# Substitutions in a nanobody designed against a bacterial SRPBCC family protein

The target is a bacterial protein of the SRPBCC family, or possibly one domain of it. The site addressed here is a mostly helical surface with adjoining loops, and the binder is a 116-residue nanobody (VHH). All structures and binding outcomes below are computed predictions, and none comes from an assay.

Target sequence: MIQGVTISFLNTAVSRSFRSPCSHIWELLTDTATWPRWGPSVKAVECGNRFIRQGTEGRVKTAGGIWLPFIITGYDEGRFWSWKVAGIPATGHRLEPRGDGLCQLTFEVPLLAAPYAYICKIALDRIAGILE

Starting binder sequence: EVQLVESGGGLVQAGGSLRLFCAASGFTFSSYHTAWLRQAPGKRREWVALIYKSGFTYYADSVKDRFTISRDNAKNTVSLQMNSLKPEDTAIYFCARLKGNEIDLWGQGTQVTVSS

A model of the two together, with the target as the first chain:
Amino acid sequence: MIQGVTISFLNTAVSRSFRSPCSHIWELLTDTATWPRWGPSVKAVECGNRFIRQGTEGRVKTAGGIWLPFIITGYDEGRFWSWKVAGIPATGHRLEPRGDGLCQLTFEVPLLAAPYAYICKIALDRIAGILE
Amino acid sequence: EVQLVESGGGLVQAGGSLRLFCAASGFTFSSYHTAWLRQAPGKRREWVALIYKSGFTYYADSVKDRFTISRDNAKNTVSLQMNSLKPEDTAIYFCARLKGNEIDLWGQGTQVTVSS
């Protein structure tokens, strides 16, 4: 047993670079109406606001047909947002501009949900299909 | 004064086409997201199409591949080309500007009626 060694896994990360401006990706990510098209776990959204901001609340319908509440818990305009679903921390979404005219999108997945990384990869591919 | 004015509504037979226009005064469309919404009798207002300030577009599933939203920055207008119209497309159509995450400006609406 290794005592005093802390393995610090805040998140596992899945990334893709896009030839789209970060602003285009941000518009898609924050527009709740688009979530069912790129989010495989989201079948429908009920939200009083079309676009999210810090503290936005709503409900998402899972692939299994069950509605779960969500709240936007982190929000940095144009750069990052994260949420809780049914009270459980869910994905973070981070944009980083690249110096070559590209934008990198990273989905930050909590370690307890690491198998969800496959869902995030599908989501990134779907976003690319919408934008490119 | 800041306003939106819709035009181009009317009566059309099923299968026909219409083109709606939305003219802005007092601001430029390129600085905002702009949407078309519609309200059929007895129904809630629903989103039809959106053009983001970046120029990227998104459509409700019910109108995808039949309707096209576009923006002319030189004329400062947004339009909605509606093809293959169906009776269920009958509604009052509204142009709307989004500021942040809310609609902050509505047009007066234009009636579209699709007869079978």

Residues are numbered sequentially along each chain, with no antibody numbering scheme. In the starting model, the binder's CDR2 lies against target H24, E27, D31, A33, T34, R37, I130 and L131. Residues from all three CDRs meet target F51, while the nearby target arginines R50 and R53 face the binder's framework and CDR3, respectively. Each trial modifies the best design so far and is compared with it.

## Trial 1: S54N

Binder S54, in CDR2, rests against target H24 and hydrogen-bonds to target E27, partly through the backbone. S54N is expected to lower affinity for the target. The variant cannot be placed with confidence, so its contacts are unknown. Asparagine is also polar but is larger than serine, and the position may have little spare room. The starting design is retained.

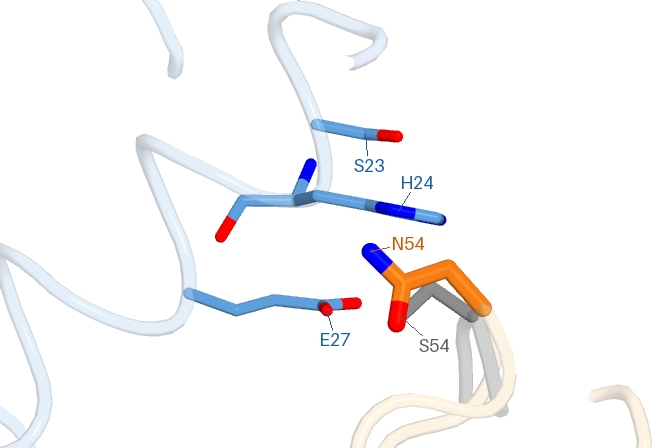
S54N is overlaid on the earlier pose near target S23, H24 and E27, with the old side chain in gray, the new one in orange and target residues in blue. Throughout, dashed lines are the polar contacts of just the one model drawn; a bond that most other predictions lack is treated as absent in the text.

## Trial 2: Y52F

Binder Y52, also in CDR2, contacts target E27, D31 and F51 and forms a hydrogen bond with D31. The predicted effect of Y52F on binding is negative, and no reliable pose emerges. Phenylalanine keeps the ring and lacks only the hydroxyl, which suggests that the bond to target D31 helps seat the binder. Y52 stays.

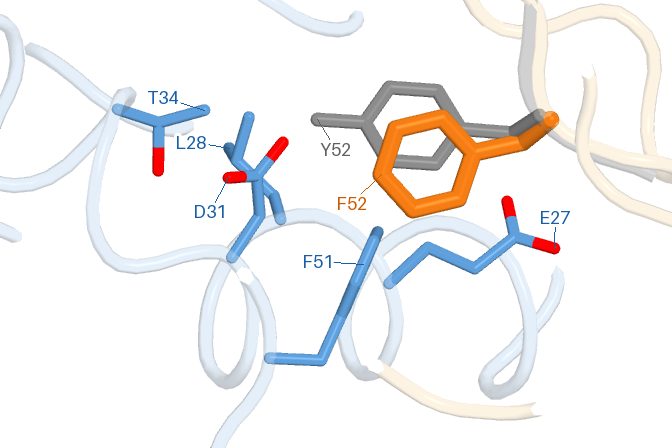
Y52F is overlaid on the earlier pose among target E27, L28, D31, T34 and F51.

## Trial 3: Y58M+L98I

The binder is changed by Y58M+L98I. Its Y58, in CDR2, lies against target A33, T34 and R37 and hydrogen-bonds to the A33 backbone, while its L98, in CDR3, touches target F51. What follows for predicted binding is a large enhancement, and both substitutions are carried forward.

Binder M58 keeps T34 and R37 but gives up A33, and I98 still touches F51. Elsewhere, binder N101 reaches target I52, and binder K64 is no longer close to the like-charged target R37. A flexible methionine may fit this surface more easily than a rigid ring, and relief of charge repulsion may help, but neither substitution can be credited alone.

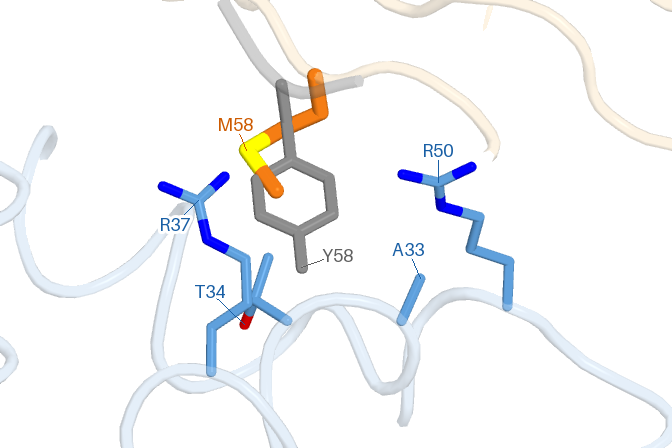
Y58M is shown with target A33, T34, R37 and R50.

## Trial 4: F56I

In the best design so far, binder F56 of CDR2 sits against the hydrophobic target residues L28 and I130. F56I is expected to raise affinity for the target, and it is kept. In this model I56 contacts target H24 instead, and binder N101 no longer rests against target R53. These contacts do not explain the gain, although a compact, branched side chain may suit the space better than an aromatic ring.

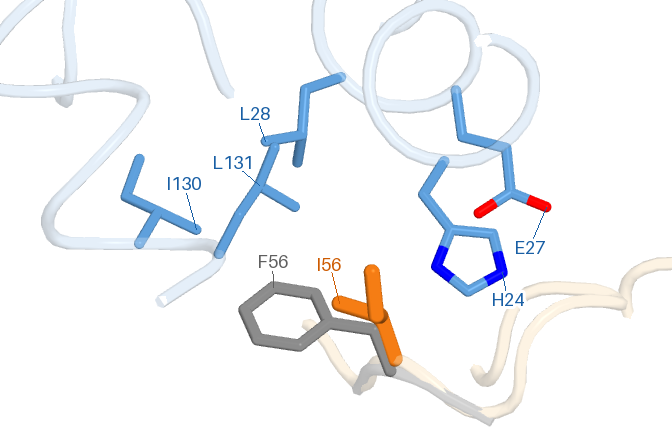
F56I is shown with target H24, E27, L28, I130 and L131.

## Trial 5: Y52R

Binder Y52 now touches target E27, L28, D31 and F51 and is still hydrogen-bonded to D31. The predicted effect of Y52R on binding is strongly negative, with no dependable placement of the binder. Arginine could in principle pair with the acidic E27 or D31, but its long, flexible chain probably cannot reproduce the fit of the tyrosine. The substitution is discarded.

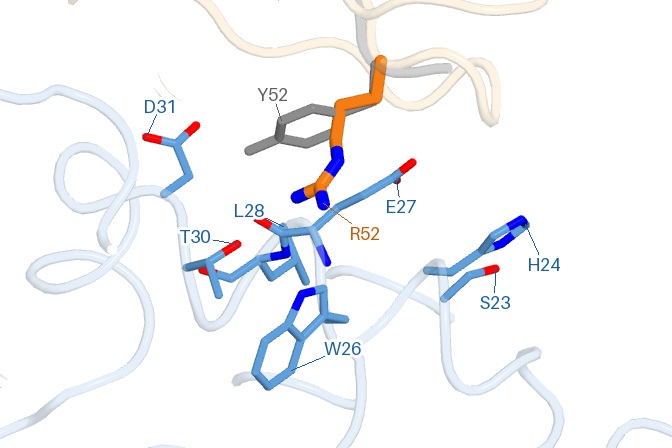
Y52R is overlaid on the earlier pose near target H24, E27, L28 and D31.

## Trial 6: L50D

The binder is changed by L50D, at a CDR2 position where leucine contacts target F51. What follows for predicted binding is enhancement, and D50 is carried forward.

The pose shifts, and binder D50 forms a salt bridge with target R50, although it also lies near the like-charged target D31. Binder Y52 gains a hydrogen bond to R50, and framework W47 picks up contact with F51. At target E27, binder K53 gains a backbone hydrogen bond, while binder S54 loses its hydrogen bonds and binder H33 loses contact. The new polar network around target R50 plausibly outweighs these losses and the repulsion from D31.

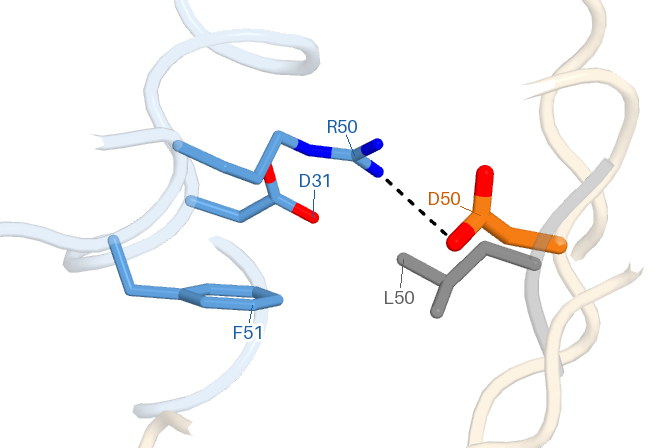
L50D is shown with target D31, R50 and F51.

## Trial 7: Y52R

In the shifted pose, binder Y52 lies against target E27 and D31 and hydrogen-bonds to both D31 and R50. Y52R in this background is expected to lower affinity sharply. The model again settles on no reliable pose. A hydroxyl can both donate and accept hydrogen bonds, whereas arginine is a donor and would bring positive charge toward target R50. That may add to a poor fit, and Y52 is retained.

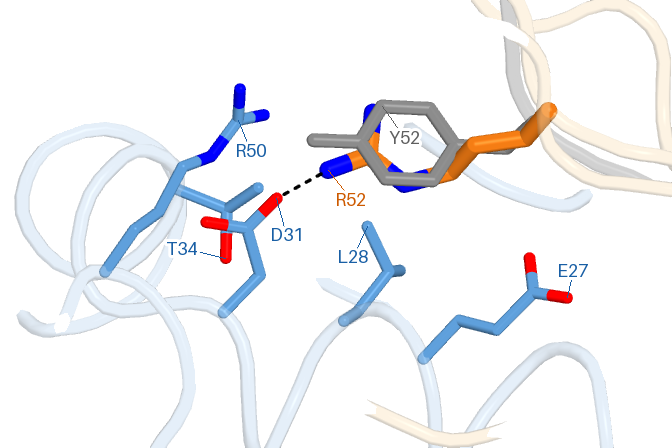
Y52R is shown with target E27, L28, D31, T34 and R50.

## Trial 8: E102F

Binder E102, in CDR3, forms a salt bridge with target R53 in the starting design but by now only grazes target F51. The predicted effect of E102F on binding is negative. Binder F102 makes only marginal contact with F51 and R53, so the contacts give no clear reason. The ring may remain largely exposed, and a negative charge near R53 may be useful even without a direct bridge. E102 stays.

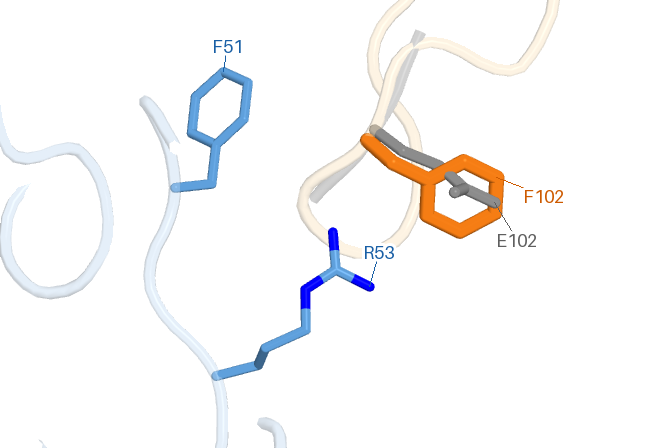
E102F is shown with target F51 and R53.

## Trial 9: Y52W

The binder is changed by Y52W, replacing the tyrosine that contacts target E27 and links target D31 and R50. What follows for predicted binding is severe impairment, and the pose becomes uncertain. Tryptophan is bulkier, and its ring NH is placed differently from the hydroxyl and serves only as a donor, so it is unlikely to make the same link. It is not adopted.

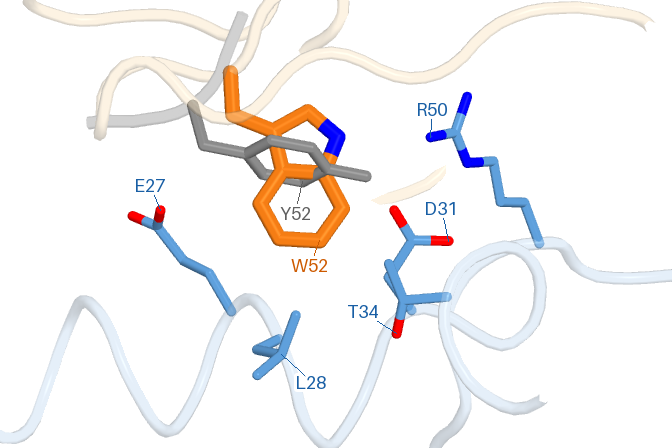
Y52W is shown with target E27, L28, D31, T34 and R50.

## Trial 10: Y52H

The same binder tyrosine, bonded to target D31 and R50, is replaced with histidine. Y52H is expected to lower affinity greatly, and no trustworthy pose is obtained. Histidine is aromatic and can donate and accept hydrogen bonds, but it is shorter. Together with the other variants here, this suggests that the position needs both the reach of tyrosine and its hydroxyl. The best design so far is unchanged.

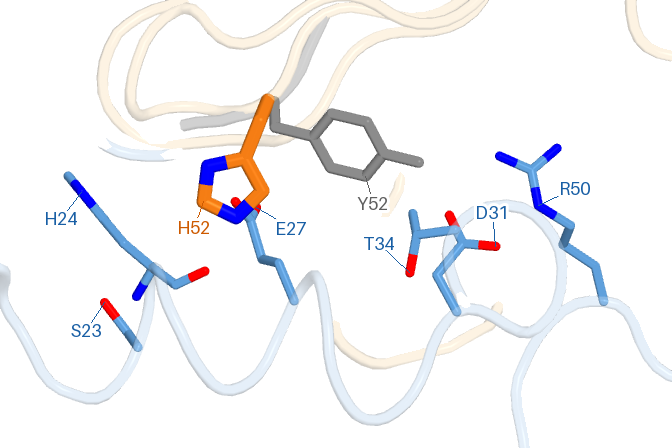
Y52H is overlaid on the earlier pose near target E27, D31, T34 and R50.

## Trial 11: D50I+I56L

Binder D50 pairs with target R50 close to target D31, and binder I56 is now modelled against target L28 and I130. The predicted effect of D50I+I56L on binding is negative, and neither substitution is kept.

Binder I50 contacts target F51, as the original leucine does, and L56 touches L28 without I130. Much of the earlier arrangement returns: binder H33 and S54 re-engage target E27, while the Y52 bond to target R50, the K53 bond to E27 and the W47 contact with F51 disappear. Loss of the salt bridge is a likely cause, consistent with trial 6, but I56L may also contribute.

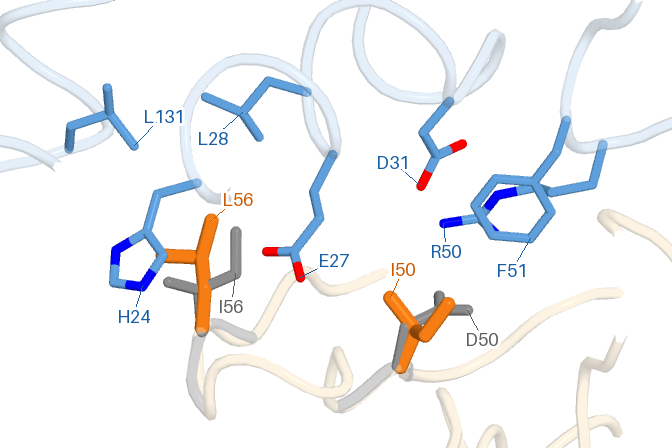
D50I+I56L is shown with the old binder overlaid on the new pose, near target L28, D31, R50 and F51.

## Trial 12: D50Y+Y52R

The binder is changed by D50Y+Y52R, replacing the aspartate that pairs with target R50 and the tyrosine that bonds to target D31 and R50. What follows for predicted binding is a large impairment, with no well-defined pose. Y52R alone has a similar outcome, so little can be inferred about D50Y except that it does not compensate. Both are dropped.

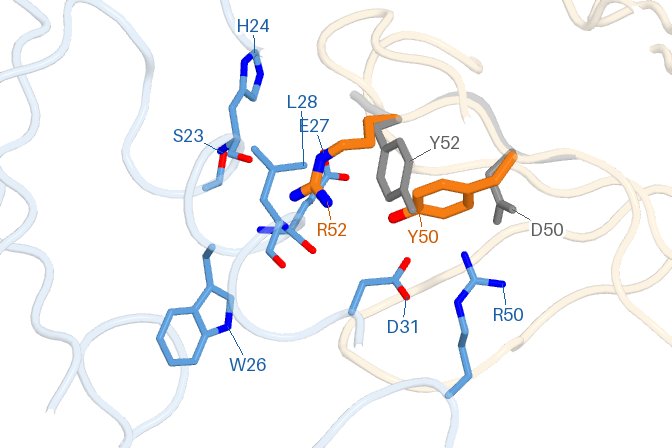
D50Y+Y52R is overlaid on the earlier pose near target E27, L28, D31 and R50.

## Trial 13: S54D+I56L

Binder S54 rests against target H24, and binder I56 against target L28 and I130. S54D+I56L is expected to lower affinity substantially, and the pair is not carried forward.

Binder D54 hydrogen-bonds to H24 and also touches target L131, while L56 keeps only I130. Binder Y52, M58 and G100 gain contacts with target T34, A33 and E27, respectively, but Y52 loses its bond to target R50 and binder K53 leaves E27. A larger, charged side chain beside the hydrophobic L131 may be costly, although its effect cannot be separated from that of I56L.

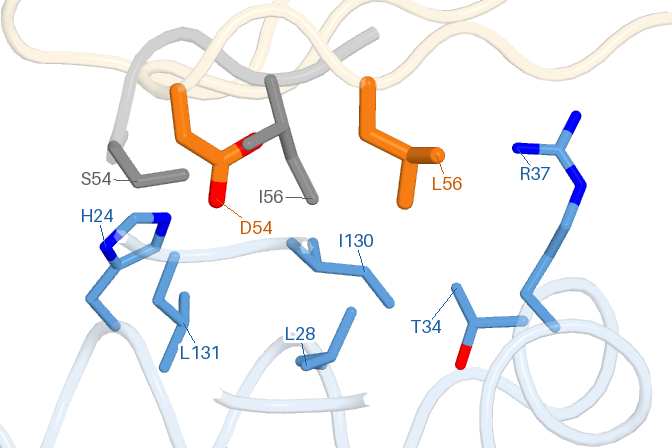
S54D+I56L is shown with target H24, L28, I130 and L131.

## Trial 14: S54T

Threonine adds a methyl group to binder S54, whose contact is with target H24. The predicted effect of S54T on binding is strongly negative. Binder T54 still touches H24, and binder K53 exchanges its backbone hydrogen bond to target E27 for a salt bridge, but binder I56 loses target L28. The extra bulk may displace the CDR2 loop, which would fit the results with asparagine and aspartate. S54 is retained.

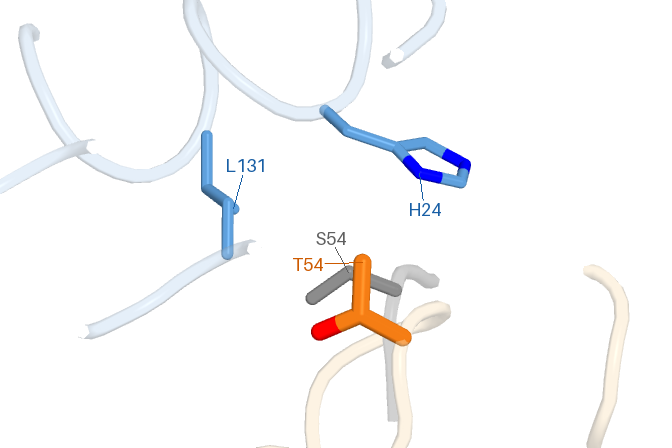
S54T is shown with target H24 and L131.

## Trial 15: H33S

The binder is changed by H33S, in CDR1, where the histidine ring lies against target F51. What follows for predicted binding is a major impairment, and the complex cannot be modelled with confidence. Serine is probably too small to cover F51 and may leave a gap beside it. H33 is kept.

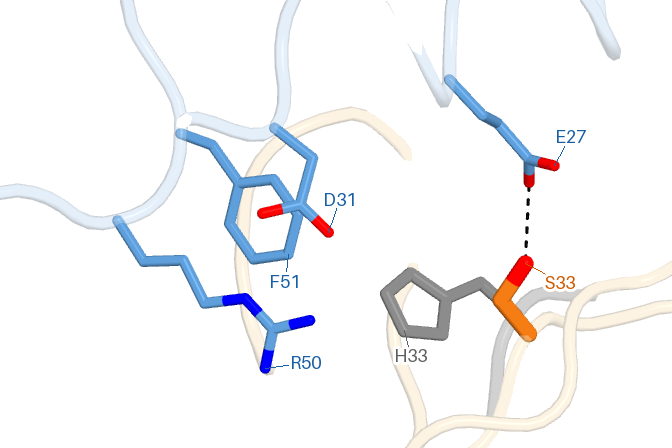
H33S is shown with target E27, D31, R50 and F51.

## The best design overall

The best design is the one from trial 6, carrying L50D+F56I+Y58M+L98I. It is predicted to bind far better than the starting design, and its interface is modelled with confidence.

Final binder sequence: EVQLVESGGGLVQAGGSLRLFCAASGFTFSSYHTAWLRQAPGKRREWVADIYKSGITMYADSVKDRFTISRDNAKNTVSLQMNSLKPEDTAIYFCARIKGNEIDLWGQGTQVTVSS

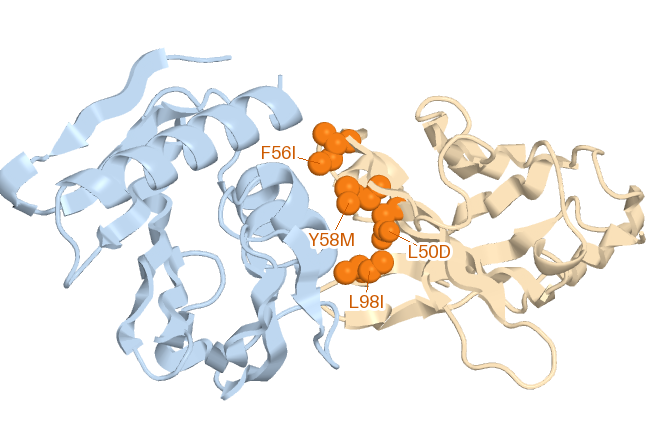
The final complex is shown with the target in pale blue, the binder in pale orange and the side chains that differ from the start as orange spheres.

## What the predictions favor against this target

At the charged center of the site, the predictions favor binder D50 paired with target R50, and binder Y52 linking target R50 and D31. Around target F51 they favor ring and aliphatic contacts from binder H33, W47 and I98, alongside binder N101, which also hydrogen-bonds to target Y75. Along the helices they favor a small serine at binder position 54 against target H24, and isoleucine at 56 against target L28 and I130. Binder M58, tested only together with I98, covers target T34 and R37, and backbone hydrogen bonds tie binder K53 to target E27 and binder T57 to target R37.

The predictions disfavor every tested replacement of binder Y52, larger side chains at 54, serine at 33 and phenylalanine at the peripheral position 102. Aliphatic residues at 50 fare less well than aspartate, and leucine at 56 appears only in combinations predicted to bind more weakly. An added hydrogen bond or salt bridge is not enough to improve predicted binding when neighboring CDR2 contacts are lost with it.